# Tuning a nanobody against a ubiquitin-like protein

The target is a ubiquitin-like domain-containing protein from Saliceae, possibly just one domain of it. The site consists mostly of loops, with some helix and strand, and mixes hydrophobic and polar side chains.

Target: MQVKISFNDKELEVEVEENATVLGLKQRLHDKFSLQPLAQELEFDGFILQNHGKTLRSYHIGNNAKIVLRELFGISIHVVKQDKDGEPPHNFKIGRNIKKNKINSP

Starting nanobody (VHH): QVQLQESGGGLVQPGGSLRLSCIASGRTLDTFDTGWFRQVPGKERTFVSGIFYDGDTAYYVNSVKGRFTISRDRAKNTVYLQMNSLKPEDTAVYYCAAVNLLLGEAYWGQGTQVTVSS

Modelled complex:
Amino acid sequence: MQVKISFNDKELEVEVEENATVLGLKQRLHDKFSLQPLAQELEFDGFILQNHGKTLRSYHIGNNAKIVLRELFGISIHVVKQDKDGEPPHNFKIGRNIKKNKINSP
Amino acid sequence: QVQLQESGGGLVQPGGSLRLSCIASGRTLDTFDTGWFRQVPGKERTFVSGIFYDGDTAYYVNSVKGRFTISRDRAKNTVYLQMNSLKPEDTAVYYCAAVNLLLGEAYWGQGTQVTVSS
């Protein structure tokens, strides 16, 4: 089946197997965008695809479904501050809007 | 709410081995995807390996496949990266990362230096 991936103001069709898992889709998108699965956020119909072992069908994703892809490491990453003397935090916070389909070009 | 602390870095000769550990505190990593990134000075962090919460499926970049093994010990709330057959191009600061997509949370460790001298 084909799914429509929204990324960086572009819409691309991606072929996947009918029984593809969320991880399978993320691996396919890695081949297309050079974006590692850990760095991918996928959203369908306002719902985040968090369970990588589940099939796209279990999320009610069918042929021509529109899925939003976001790249996580172009945005702030949360680090809970450790209260340590003399060491500033070296990490960033993630801010995201689950209903927002913003994707920056890689 | 989650603190990540890497350890196990150091100086090693080409062909040597190191085992990196990433210990989490504050909350369990049971619902987090976790992984390792590395950074050479002046360049962006690049992905090395990840392990997903829901099936413990491991994922590797091609340049480390067969040499590196990611694993998790849920009882110790710890993620490991076993690095074998190390090469000079593996020299970097290695960062542990944890992502909970449902909660919209992501965390980095402070990094551990790995140096492979030729």

All structures and binding effects here are computed, not measured. Numbering runs sequentially along each chain, without an antibody scheme. Mutations are always in the binder, each set made on the running best.

## 1. F52E and Y107M

F52 sits in CDR2 and Y107 in CDR3, but the starting design docks too uncertainly to assign contacts. As a result of these mutations, predicted affinity is lost. The variant's placement is also uncertain, leaving no structural explanation.

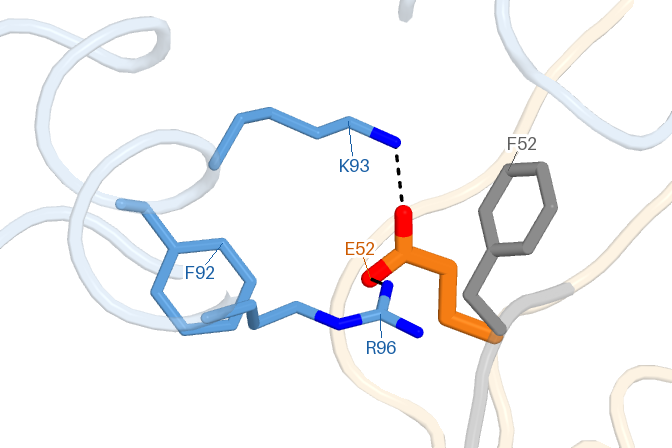
F52E near target F92, K93 and R96, with the old binder overlaid on the new pose (old side chain gray, new orange, target blue). Only one of the repeated predictions is pictured each time, with dashes for its possible hydrogen bonds; a bond that most other predictions lack is treated as absent in the text.

## 2. G55V and A106V

Two small residues with unknown contacts, in CDR2 and CDR3, become valines. With both installed, the nanobody is predicted to be a superior binder and becomes the running best. A credible pose appears, with V55 against target H52 and V106 against target F73. Added hydrophobic surface probably helps, though either mutation could be responsible.

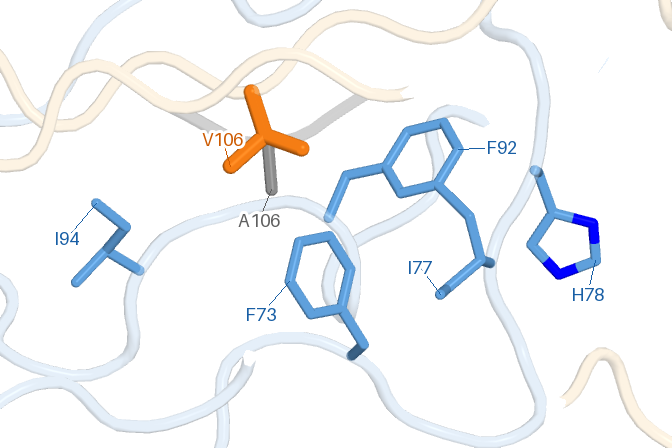
A106V with target F73, I77, H78, F92 and I94.

## 3. G35N and F52L

G35 in CDR1 grazes target L38, while F52 nestles among target L23, P37, L38 and H52. Predicted affinity: much worse. No reliable pose remains. Leucine may underfill the ring's space, or asparagine may crowd target L38.

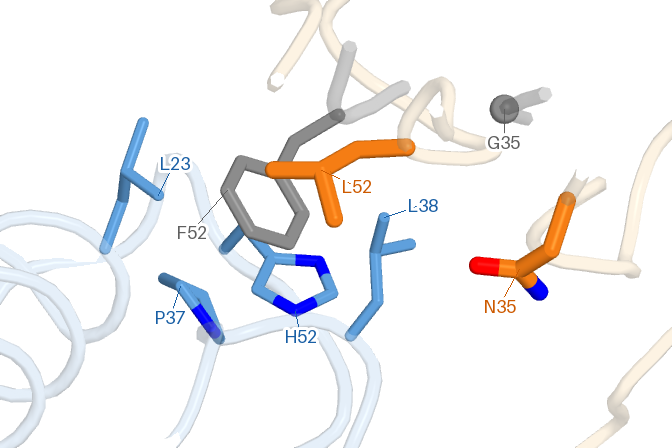
F52L and G35N with target L23, P37, L38 and H52.

## 4. F52A and L101K

F52 covers that same patch, and L101 in CDR3 rests on target E41 and Q50. Modelled binding strength seems far lower than for the running best. Docking becomes uncertain, plausibly because alanine leaves a cavity, lysine brings charge into a packed spot, or both.

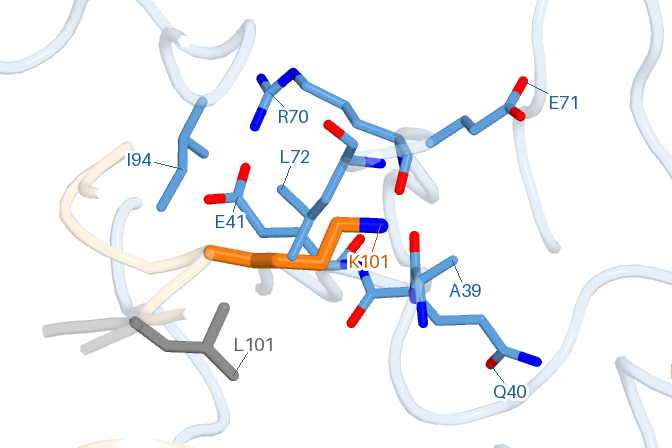
L101K overlaid on the earlier pose, near target Q40, E41 and L72.

## 5. F52Y and G104V

The F52 ring beside target P37 and L38 gains a hydroxyl, and G104 in CDR3, which brushes target I94 and R96, gains a branched side chain. If these mutations were made, binding would be expected to suffer badly. The model finds no dependable placement. The hydroxyl may fit poorly, or the loop may need glycine's flexibility.

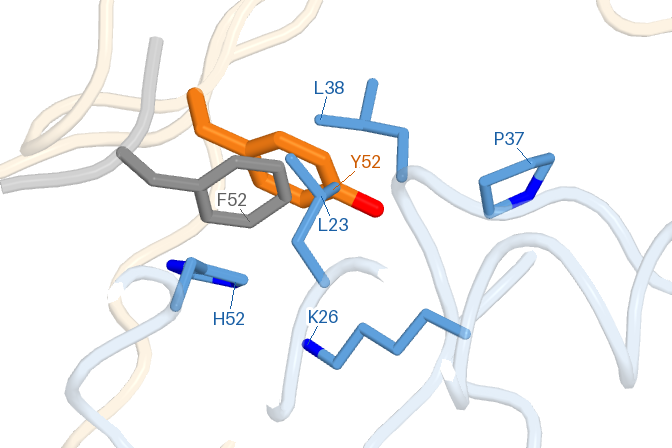
F52Y with target L23, K26, P37, L38 and H52.

## 6. Y59R and G104S

Y59 in CDR2 lies against target Q27 and P37, and G104 skims target I94 and R96. As a result of this pair, much predicted affinity is lost, along with any trustworthy pose. Lost aromatic packing is one possible cause, and even serine may restrict the backbone too much at 104.

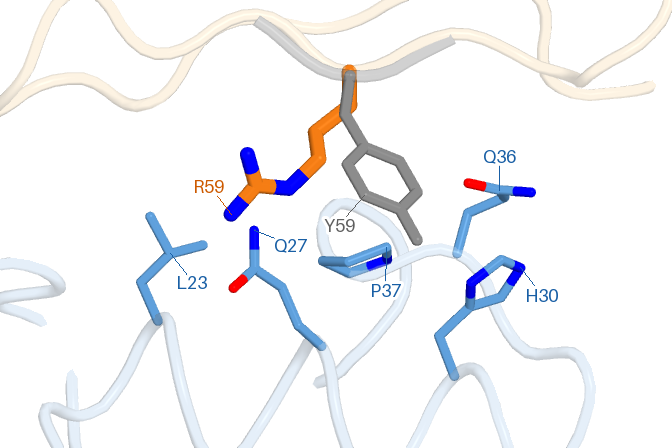
Y59R overlaid on the earlier pose, near target L23, Q27 and P37.

## 7. T34V and V106Q

T34 in CDR1 just reaches target L38, and V106 sits on target F73. With these installed, the model favors the variant, which becomes the running best. V34 keeps its marginal contact, Q106 still packs against target F73, and binder V99 now meets target L72. Glutamine may suit this spot because it can lie along a ring while offering a polar tip, but its effect is not isolated.

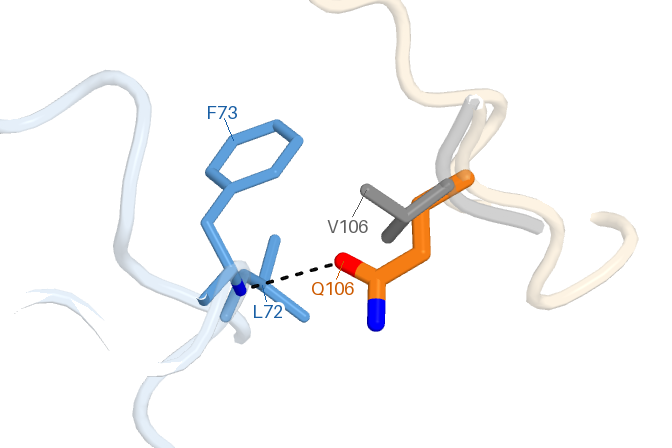
V106Q with target L72 and F73, the old binder overlaid on the new pose.

## 8. A58T and L102A

A58 in CDR2 has no lasting target contact, while L102 in CDR3 leans on target Q50. Computed affinity: improved, so both carry forward. T58 stays out of contact, A102 only grazes target Q50, and the pose shifts. The contacts don't explain the gain, although trimming leucine might let the binder settle better.

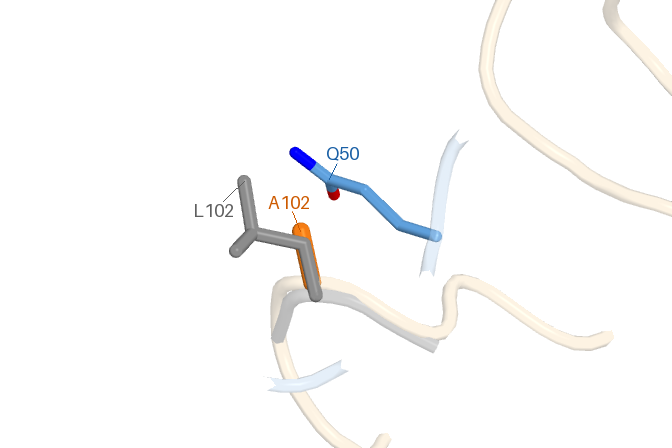
L102A with target Q50, the old binder overlaid on the new pose.

## 9. Y53N and Y107Q

Y53 in CDR2 hydrogen-bonds to the target's Q50 backbone and N51, and packs against its H52. Y107 brushes target K102. Predicted binding seems about level with the running best, which stays. Neither new residue holds a contact, and the shifted pose loses binder D33's packing on target L38 and binder E44's hydrogen bond to target S76. Y53 appears more dispensable than its contacts suggest.

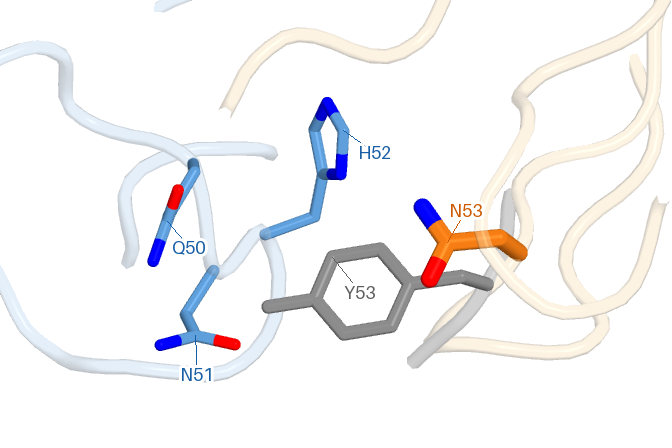
Y53N with target Q50, N51 and H52.

## 10. Y53S and D56P

Y53 engages target Q50 through H52, whereas its CDR2 neighbor D56 has no steady partner. If these mutations were made, binding would be expected to improve, so this is the new running best. Neither replacement holds onto the target. The pose shifts, and binder D33 and D54 lose packing on target L38 and N51, respectively. Proline may stiffen the loop usefully, but the contacts offer no explanation.

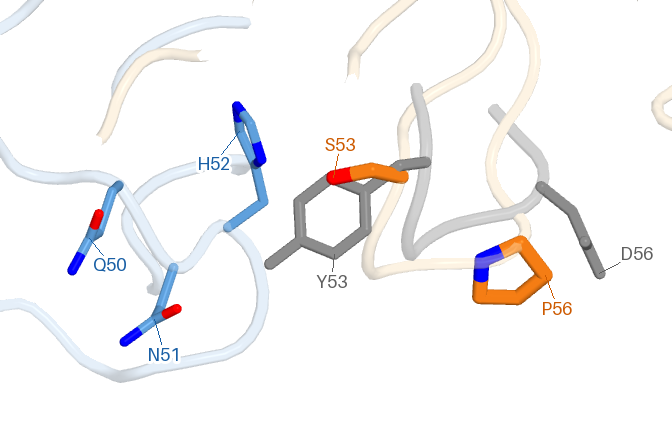
Y53S and D56P with target Q50, N51 and H52.

## 11. D54R and A102S

D54 packs against target H52 and hydrogen-bonds to its backbone and side chain, while A102 grazes target Q50. As a result of the changes, predicted affinity drops. In a shifted pose, R54 rests on target N51, S102 hydrogen-bonds to target Q50, and binder W108 reaches target I103. These gains probably fail to replace aspartate's hold on the histidine.

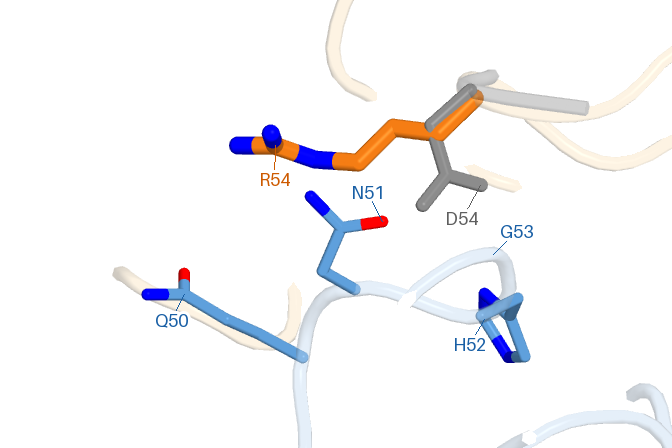
D54R with target Q50, N51, H52 and G53.

## 12. D33E and L101F

D33 in CDR1 lightly touches target L38 and H52, and L101 lies on target E41 and Q50. With both enlarged, the nanobody is predicted to be a far inferior binder. It has no convincing pose, suggesting that at least one position cannot take the extra bulk.

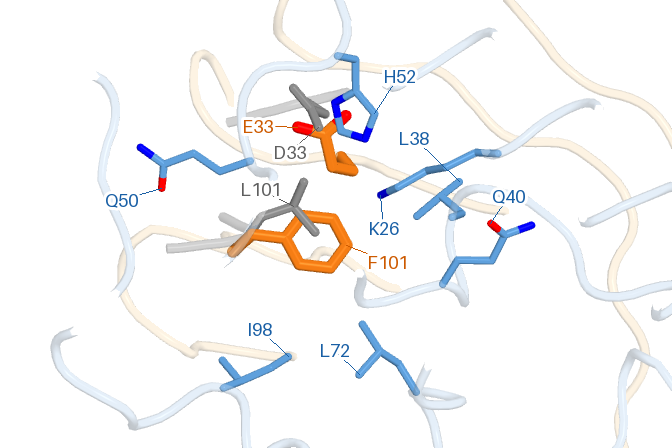
L101F and D33E near target L38, Q40, Q50 and H52.

## 13. F52Y and Y107M

F52 still occupies the patch around target P37 and L38, while Y107 now has no stable contact. Predicted affinity: worsened. Y52 keeps the packing and adds hydrogen bonds to the backbone of target P37 and L38, and M107 stays free. However, the pose shifts and binder framework residue F37 loses target L38. Accommodating the hydroxyl may cost more than those bonds repay, though Y107M could contribute.

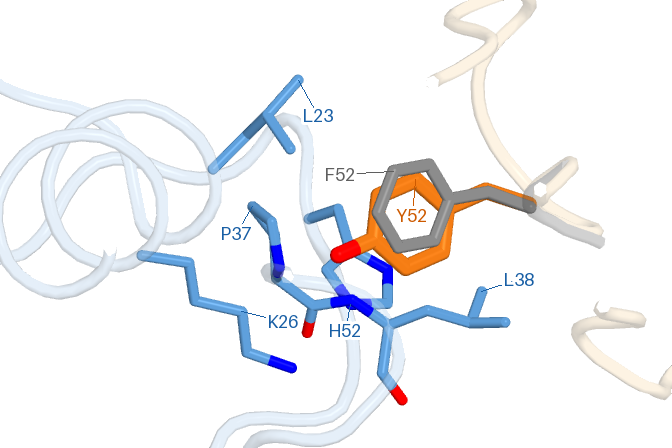
F52Y with target L23, K26, P37, L38 and H52.

## 14. T57V and Q106K

T57 in CDR2 contacts target L23, and Q106 packs against target F73 and hydrogen-bonds to its backbone. Computed binding seems roughly level with the running best, which is retained. In a shifted pose, V57 still meets target L23, and K106 bonds to the backbone of target L72 instead. Valine matches threonine's shape, and one backbone bond may substitute for another.

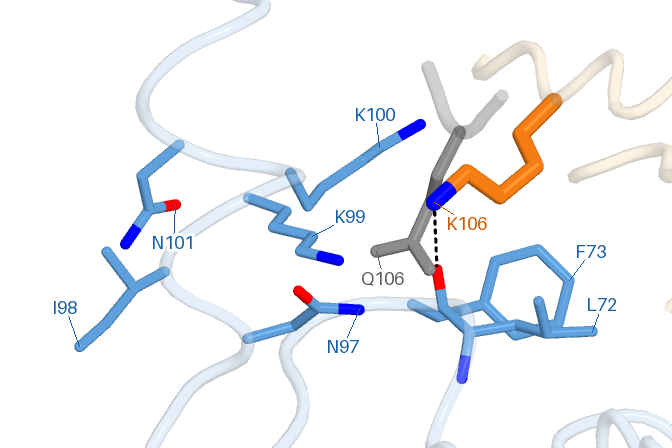
Q106K near target L72, F73, N97 and N101.

## 15. G50A and L101K

G50 in CDR2 skims target L38, and L101 packs against target E41 and Q50. If these mutations were made, modelled binding would be severely compromised. Yet new contacts form: A50 packs against target L38, and K101 hydrogen-bonds to target L38, Q40 and Q50 while touching target E41 and L72. The likely trouble is that its positive charge lies near target K26. As the pose shifts, binder V99 also loses target L72, and binder Q106 loses its bond to target F73. G50A may share the blame.

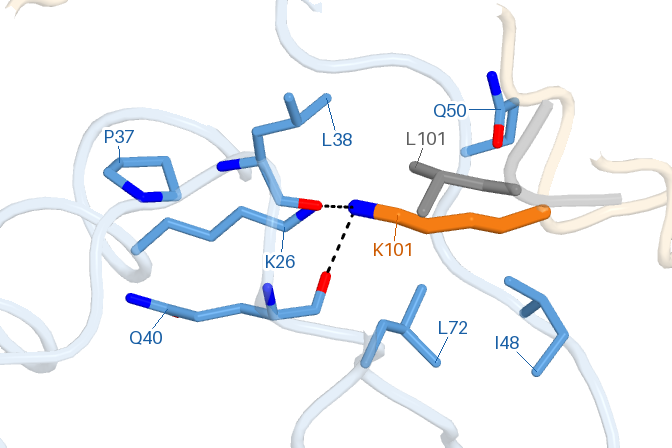
L101K near target K26, L38, Q40, Q50 and L72.

## 16. F52G and G104E

F52 fills its usual place by target P37 and L38, and G104 now brushes target N97. As a result of this pair, predicted affinity falls sharply. No reliable pose survives. Removing the ring probably empties the patch, and glutamate may strain a turn suited to glycine.

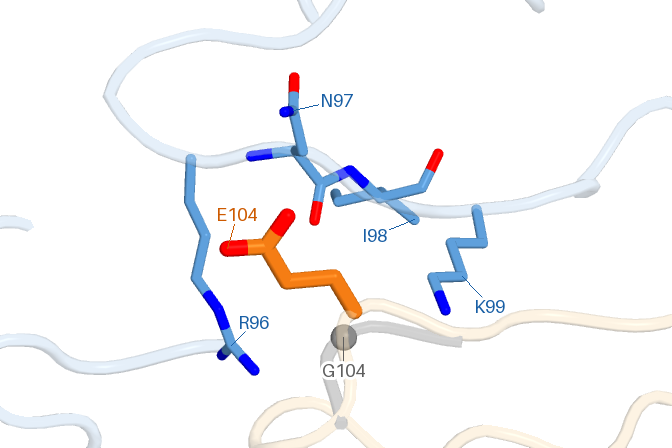
G104E overlaid on the earlier pose, near target R96, N97, I98 and K99.

## What this target wants

The overall best is variant 10, carrying T34V, Y53S, G55V, D56P, A58T, L102A and A106Q. It is predicted to bind far better than the start, with moderate confidence in the interface.

Final sequence: QVQLQESGGGLVQPGGSLRLSCIASGRTLDTFDVGWFRQVPGKERTFVSGIFSDVPTTYYVNSVKGRFTISRDRAKNTVYLQMNSLKPEDTAVYYCAAVNLALGEQYWGQGTQVTVSS

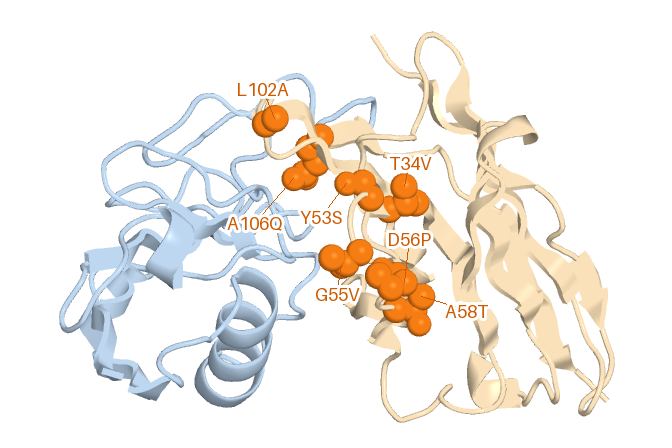
The final complex, target pale blue and binder pale orange, with side chains that differ from the start as orange spheres.

The predictions favor covering two hydrophobic areas. Target L23, P37 and L38 take an aromatic cluster of binder F37, F47, F52 and Y59, with T57 alongside. Target F73 is surrounded by binder F37, A97, V99, Q106 and W108, with a long polar residue at 106 able to reach the target's backbone. Nearby, target H52 suits a short hydrogen-bonding residue at binder position 54 and valine at 55.

They also favor keeping the binder's phenylalanine at 52, leucine at 101 and glycine at 104. Every variant replacing one fares worse, although always alongside a second mutation. Small residues suffice at 53 and 102. The models argue against positive charge near target K26, and against adding hydrogen bonds at the expense of hydrophobic packing.